# A helical minibinder on N-(5'-phosphoribosyl)anthranilate isomerase

The surface covered by this 72-residue minibinder lay across strands, loops and neighbouring helices of N-(5'-phosphoribosyl)anthranilate isomerase from Staphylococcaceae. It included the enzyme's amino terminus and mixed aromatic and aliphatic side chains with lysines and acidic residues.

Target sequence: MFLKYCGFQTQDDIKYAVEQHIDAIGFIHYPKSKRHQSIDEIEILSNLVPDTIYRVAVVVNPTDDIINQLLSRTNINAIQFHGDEDREMLRWCKNKYPDVKIIKALPADDTLSKRIQQYKEEADLFIIDTPSIHYGGTGQSFDWQVLEEIQDVPYLVAGGMTKEKIQQFEALHLNAAGYDIASGIETNGSKDPMKMKEISEYIKGEKQI

Starting binder sequence: SLGKKPREMLRRIDRRLRALRERAQKSSPANRAVYERIKQKAKTAKTEIEVVFAFRDLAKLEMRVQREEEQQ

Computed backbone of the complex, before any changes:
Amino acid sequence: MFLKYCGFQTQDDIKYAVEQHIDAIGFIHYPKSKRHQSIDEIEILSNLVPDTIYRVAVVVNPTDDIINQLLSRTNINAIQFHGDEDREMLRWCKNKYPDVKIIKALPADDTLSKRIQQYKEEADLFIIDTPSIHYGGTGQSFDWQVLEEIQDVPYLVAGGMTKEKIQQFEALHLNAAGYDIASGIETNGSKDPMKMKEISEYIKGEKQI
Amino acid sequence: SLGKKPREMLRRIDRRLRALRERAQKSSPANRAVYERIKQKAKTAKTEIEVVFAFRDLAKLEMRVQREEEQQ
Repeated sequence: MFLKYCGFQTQDDIKYAVEQHIDAIGFIHYPKSKRHQSIDEIEILSNLVPDTIYRVAVVVNPTDDIINQLLSRTNINAIQFHGDEDREMLRWCKNKYPDVKIIKALPADDTLSKRIQQYKEEADLFIIDTPSIHYGGTGQSFDWQVLEEIQDVPYLVAGGMTKEKIQQFEALHLNAAGYDIASGIETNGSKDPMKMKEISEYIKGEKQI
Repeated sequence: SLGKKPREMLRRIDRRLRALRERAQKSSPANRAVYERIKQKAKTAKTEIEVVFAFRDLAKLEMRVQREEEQQ
């Protein structure tokens, strides 16, 4: 399963995370987030990540100037659009930066199938998260039954994903490509090395028996 | 090596490629070339990243083939 760890703020947490066989690592550039990192901070942190792991900048309704700065000044190679961005913003980014991966985060509500079709041409990967009036999610899980209809595009499941929640999700046999995990690898708001290890070992096919 | 879920996704990609085959052969030269690249990517995939992006490429090709058929 594709495994993304998100919301990193420190060099020590990055150094531990890159040893966990993850596929992507996320840095949040949104000043209203408690996990916000400046472009200067993302430059330092993203340069600690090996080329075998996608370096994702998470943005909310960015300007084109912010995207240009992220991609020219840092080691970012994917942009996660987590706001109400129109498809024209995603298309612009894809046309200007054809080697950069475009990730679209969408709420798990009754508009989900329609929104997937709206972004399907421009997005390389979807992240489906718990609906919230706040950008960046709530850390709560959602009713995964809404995912039963999503068969034709790759998506990651987010929103309160812990090892226990992942085990429950896996029992449903839905067609997810993997997981995006932020709060589920934290203890008291800090990244927890033991949680990062436990989840990566479970997801990457470590034997249960 | 790939776990159970990535291998299941590769089997789904293969089924959808077989279902698309004749429609892709009738499509533009660009779409026929993309079809063969996806087939090769799926056959040789070794990582979850490769599986996920093979799936993404297939989803985009299906949309393009459908769009060309609607314009005829």

The binder met this surface mainly through its third helix, with further contacts from its first. Each round edited the current lead, the best design up to that point, and was judged against it. All structures and binding outcomes described here were computational predictions, not measurements.

## The target's amino terminus and nearby strands

Round 1 changed binder Lys5 to Ile and Glu48 to Phe. Both had touched target Met1, and Glu48 had also hydrogen-bonded to its backbone, formed a salt bridge with target Lys204 and sat near target Asp23. Predicted affinity fell. The variant could not be placed reliably on the target. A bulky ring may have fitted poorly at position 48, but the two edits could not be judged separately.

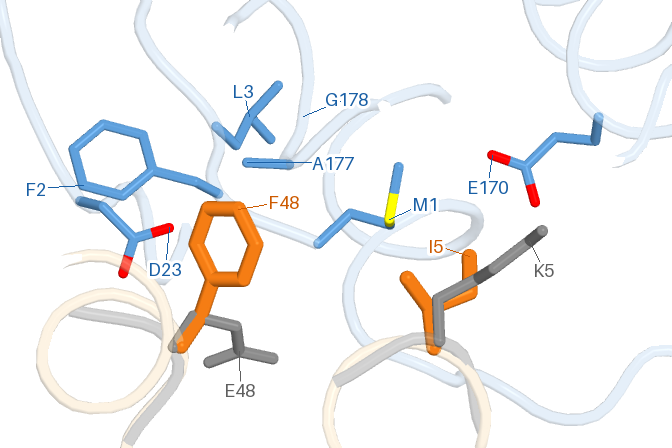
Lys5 to Ile and Glu48 to Phe, overlaid on the earlier pose near target Met1, Phe2 and Asp23, with old side chains gray, new ones orange and target residues blue. Only one of the repeated predictions is pictured each time, with dashes for its possible hydrogen bonds; the text goes by what most predictions agree on, which may be fewer bonds.

In round 2, the edit was binder Phe53 to Ile, replacing a ring that had rested against target Tyr54 and Lys101. It was predicted to be deleterious. No dependable binding arrangement emerged, suggesting that a branched hydrocarbon could not stand in for the flat ring.

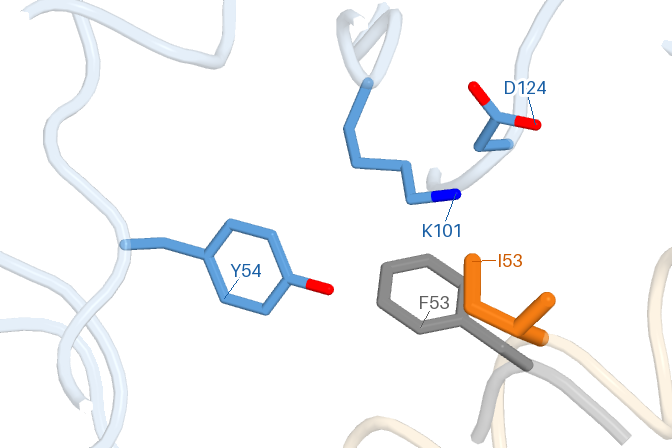
Phe53 to Ile, beside target Tyr54, Lys101 and Asp124.

Round 3 changed binder Met9 to Ser, where the first helix had touched target Ala177. The edit was predicted to be neutral, and the starting design remained the current lead. Serine made no lasting contact, while the binder gained one hydrogen bond elsewhere and lost another. The methionine's packing probably contributed little.

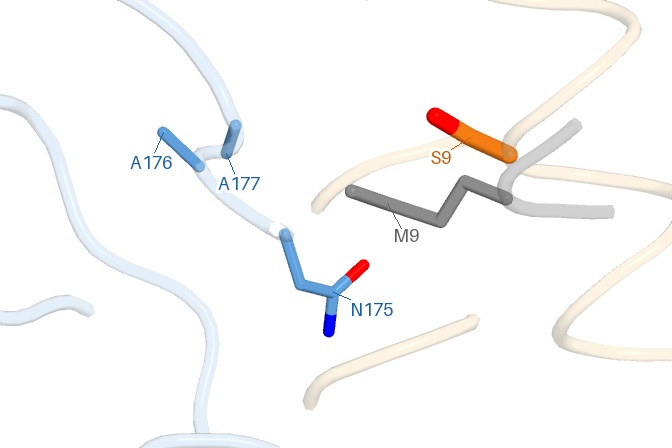
Met9 to Ser, near target Asn175, Ala176 and Ala177.

Round 4 combined two edits in the binder's third helix, Ile49 to Pro and Met63 to Ser. Isoleucine had lain against target Phe2, Asp23 and Tyr54, and methionine against target Lys120 and Glu121. Predicted affinity rose sharply, and both edits entered the current lead.

Pro49 kept the same neighbours, while Ser63 hydrogen-bonded to target Lys120. Proline is often tolerated near the start of a helix and can sit snugly against aromatic rings, and serine offered the lysine a polar partner. Either effect, or both, could have produced the gain.

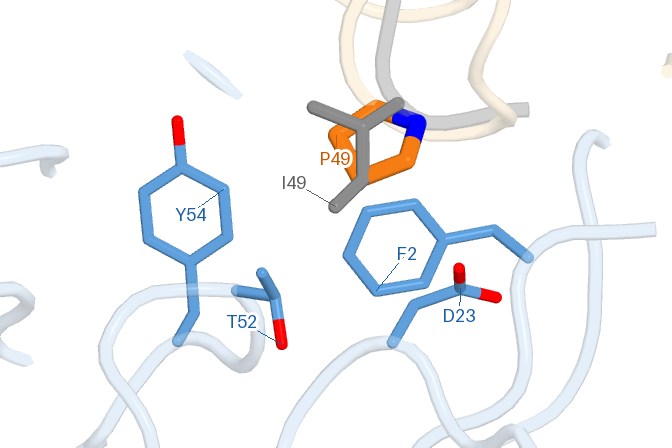
Ile49 to Pro, among target Phe2, Asp23 and Tyr54.

## The loops around target Asp152 and Asn175

Round 5 changed binder Arg12 to Thr, shortening a side chain that had leaned on target Asn175. Predicted affinity held steady, and the edit was not retained. Threonine found no consistent partner, so the arginine's contact appeared dispensable.

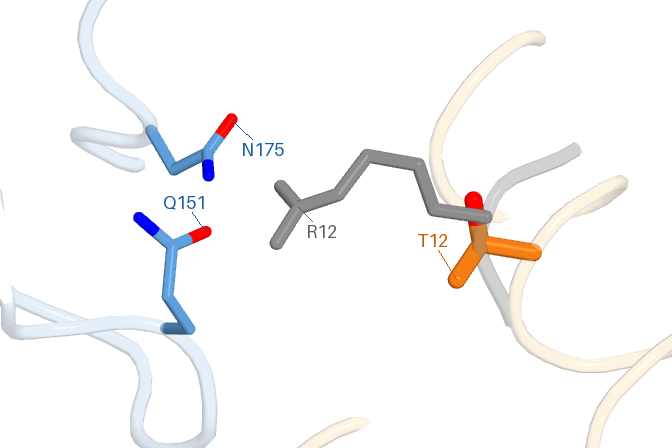
Arg12 to Thr, near target Gln151 and Asn175.

Round 6 paired binder Arg12 to Asn with Phe55 to Met. The arginine had touched target Asn175, and the ring had covered target Asp152, Val153 and Pro154. Together the edits were predicted to be harmless, leaving the current lead unchanged. Asn12 made no sustained contact, Met55 still reached target Asp152 and Pro154, and binder Arg16 gained a hydrogen bond to the Asp152 backbone. This loop apparently did not require an aromatic partner.

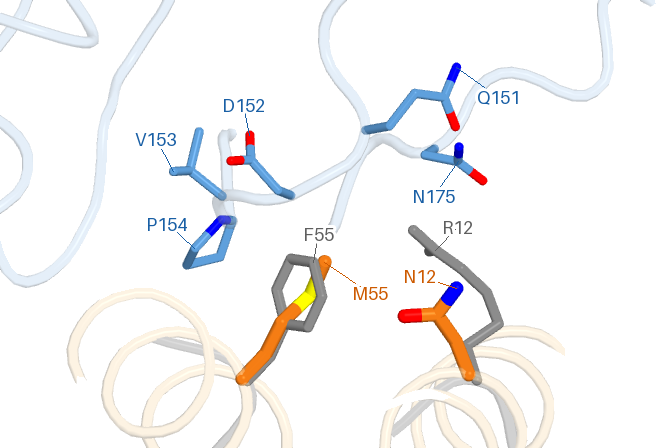
Arg12 to Asn and Phe55 to Met, beside target Asp152, Val153, Pro154 and Asn175.

## The aromatic patch at target Phe2 and Tyr54

Round 7 changed binder Glu48 to Ala. The glutamate had touched target Met1, Phe2 and Asp23, with a hydrogen bond to the Met1 backbone and a salt bridge to target Lys204. A large increase in predicted affinity made this variant the current lead.

Ala48 retained the packing against target Met1 and Phe2, and binder Arg56 gained a hydrogen bond to the backbone of target Glu121. Holding a carboxylate partly out of water beside the acidic Asp23 had probably cost more than its polar bonds repaid. Alanine would avoid that cost without the bulk of the phenylalanine tried earlier.

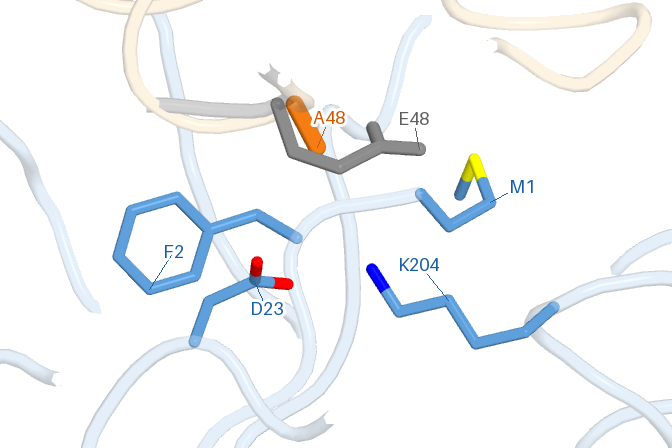
Glu48 to Ala, with target Met1, Phe2, Asp23 and Lys204.

Round 8 changed binder Phe53 to Arg, at a position that by then touched target Phe2, Tyr54, Lys101 and Asp124. The edit was predicted to be strongly harmful. The binder had no well-defined placement, plausibly because a flexible cation had replaced a nonpolar ring next to the target's lysine.

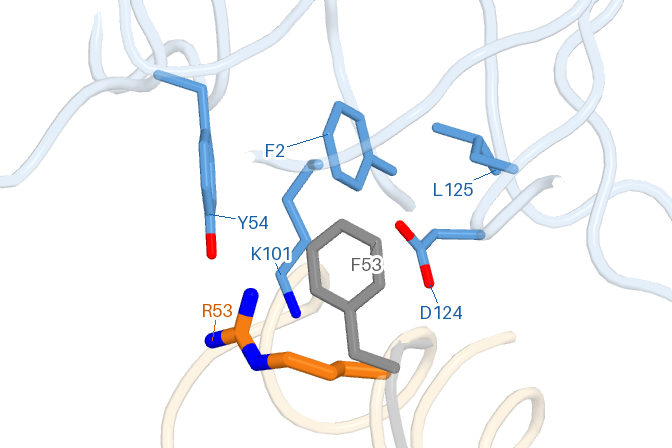
Phe53 to Arg, overlaid on the earlier pose beside target Phe2, Tyr54, Lys101 and Asp124.

In round 9, binder Phe53 to Asn put a small amide in place of the same ring. Predicted affinity decreased steeply. Asparagine only grazed target Tyr54 and Lys101, and binder Arg56 traded its hydrogen bonds to the target backbone for a salt bridge with target Asp124, close to the like charge of Lys101. The amide was probably too short and too polar for this patch.

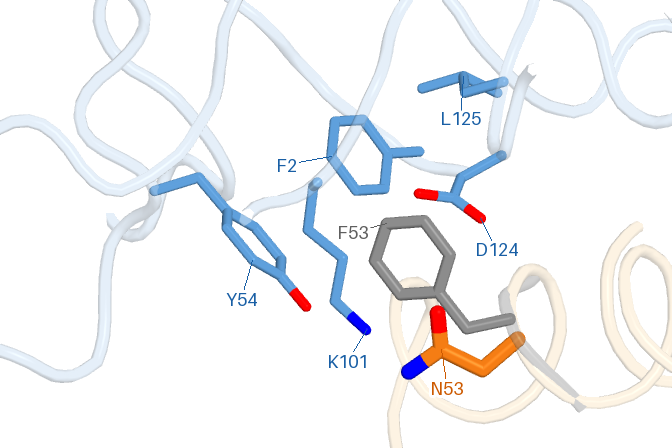
Phe53 to Asn, with target Phe2, Tyr54, Lys101 and Asp124.

Round 10 changed binder Phe53 to Tyr, adding a hydroxyl to the ring that had bordered target Phe2 and Tyr54. This was predicted to be highly deleterious. Tyrosine still met target Tyr54, Lys101 and Asp124 but missed Phe2, and the polar contacts of binder Arg56 and Lys60 shifted. The hydroxyl may have been hard to accommodate, although these modest contact changes did not fully explain so large a loss.

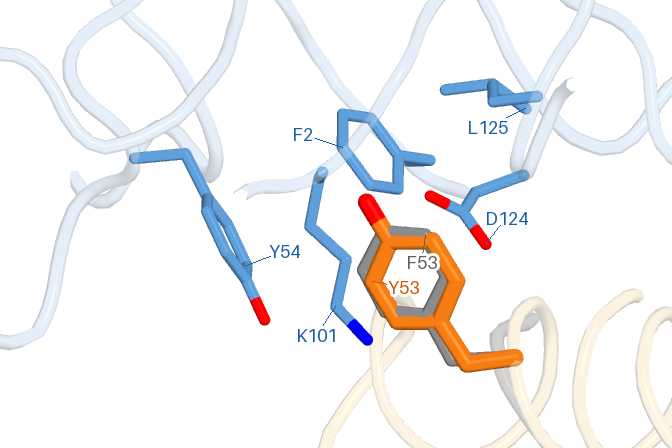
Phe53 to Tyr, among target Phe2, Tyr54, Lys101 and Asp124.

The edit in round 11 was binder Pro49 to Leu, where proline had nestled against target Phe2, Asp23 and Tyr54. Predicted affinity fell far below that of the current lead. Leucine kept both aromatic neighbours but lost Asp23. Binder Ala48 and Phe53 also parted from target Phe2, and Phe53 from target Asp124. Proline's compact shape therefore seemed to let the surrounding helix sit close to the target.

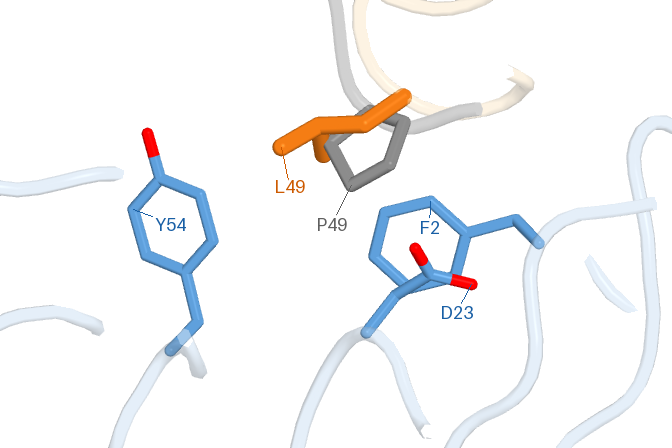
Pro49 to Leu, beside target Phe2, Asp23 and Tyr54.

Round 12 changed binder Phe53 to Val, exchanging the ring that had touched target Phe2, Tyr54, Lys101 and Asp124 for a small branched group. The decrease in predicted affinity was large, and phenylalanine stayed. As with isoleucine, no reliable complex emerged, implying that hydrophobicity without the ring's reach and shape was insufficient.

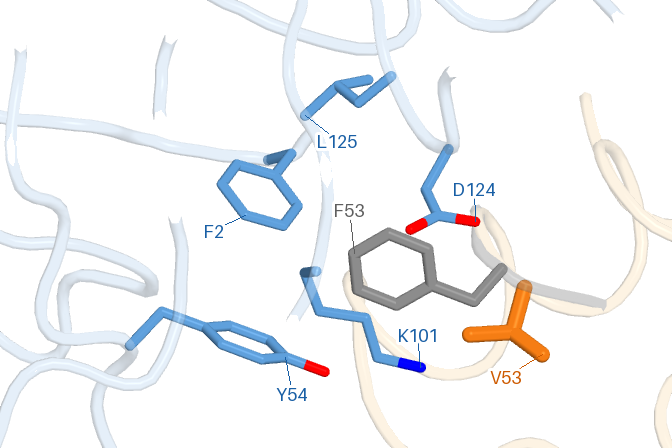
Phe53 to Val, near target Phe2, Tyr54, Lys101 and Asp124.

## The surface between target Lys120 and Pro154

Round 13 changed binder Arg56 to Met. Arginine had hydrogen-bonded to the backbone of target Lys120, Glu121 and Ala123 while lying against target Asp124 and Pro154. The edit was predicted to be beneficial and joined the current lead.

Methionine gave up those hydrogen bonds but extended the packing to target Lys120, Phe126 and Val153. Binder Arg16 gained a hydrogen bond to the backbone of target Asp152, and binder Lys60 met target Glu121, though near the like charge of target Lys94. A flexible nonpolar chain probably suited this partly hydrophobic site better than a charged one.

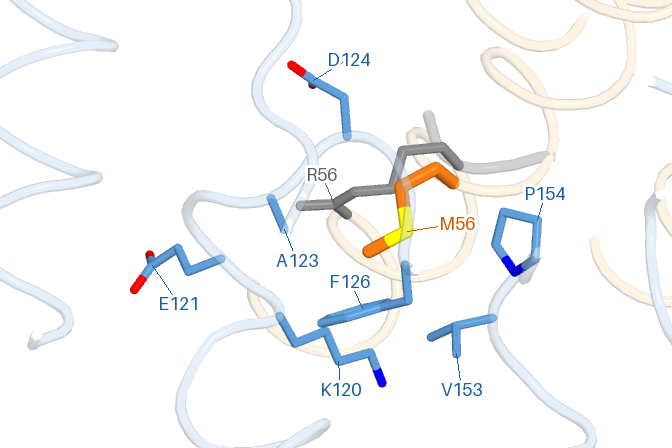
Arg56 to Met, among target Lys120, Asp124, Phe126, Val153 and Pro154.

In round 14, binder Ala59 to Asn enlarged a residue that had only brushed target Lys120, Asp152 and Val153. Predicted affinity was essentially unchanged, and the edit was left out. Asparagine hydrogen-bonded to the backbone of target Asp152, but binder Arg16 lost its own bond there. Binder Met9 and Phe55 also lost touch with target Ala177 and Val153, respectively, so gains and losses may have cancelled.

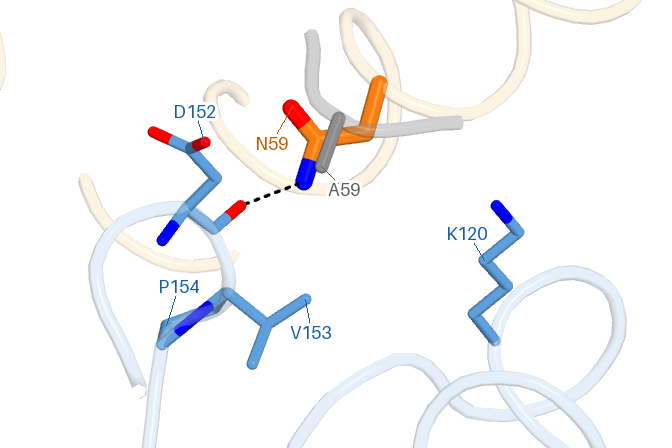
Ala59 to Asn, near target Lys120, Asp152 and Val153.

Round 15 combined binder Phe55 to Ala with Arg67 to Leu. The ring had spanned target Asp152, Val153 and Pro154, and the arginine had formed a salt bridge with target Glu121. The pair was predicted to be neutral and was not carried forward. Ala55 touched only target Pro154, and Leu67 had no regular partner. Binder Phe53 lost contact with target Phe2, while binder Ala59 settled against target Val153, perhaps partly replacing the missing ring. Neither that ring nor the salt bridge appeared essential.

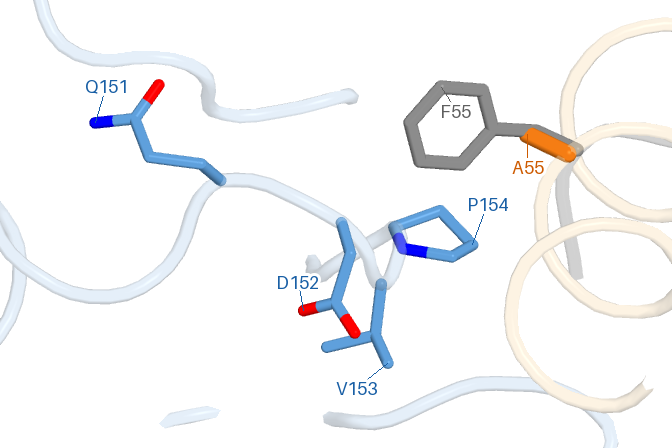
Phe55 to Ala, beside target Asp152, Val153 and Pro154.

## The interface as a whole

The best design came from round 13 and carried Glu48 to Ala, Ile49 to Pro, Arg56 to Met and Met63 to Ser. Its interface was modelled with confidence, and its predicted affinity was far above that of the start.

Best binder sequence: SLGKKPREMLRRIDRRLRALRERAQKSSPANRAVYERIKQKAKTAKTAPEVVFAFMDLAKLESRVQREEEQQ

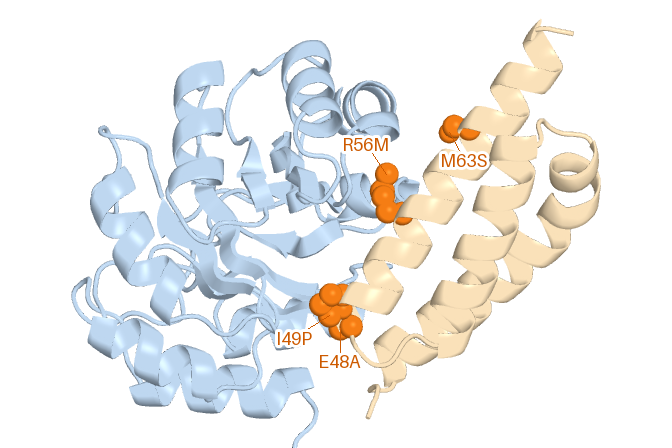
The whole complex, with the target pale blue, the binder pale orange and side chains that differ from the start as orange spheres.

The predictions favored a closely fitting, largely nonpolar face on the binder's third helix, carried by positions 48, 49, 53 and 56. They preferred a small uncharged residue at 48 against target Met1 and Phe2, compact proline at 49 against target Phe2 and Tyr54, phenylalanine at 53 beside target Tyr54 and Lys101, and flexible methionine at 56 reaching target Phe126 and Val153. Binder Val52 belonged to this face but was never varied, and Ser63 was never assessed alone. Binder positions 9, 12, 55, 59 and 67 tolerated the edits tried.

The predictions weighed against an acid at 48 beside target Asp23, leucine at 49, and every replacement tried for Phe53, even tyrosine. At the centre of this site, they favored well-fitted nonpolar side chains over charged ones, even at the price of hydrogen bonds or a salt bridge.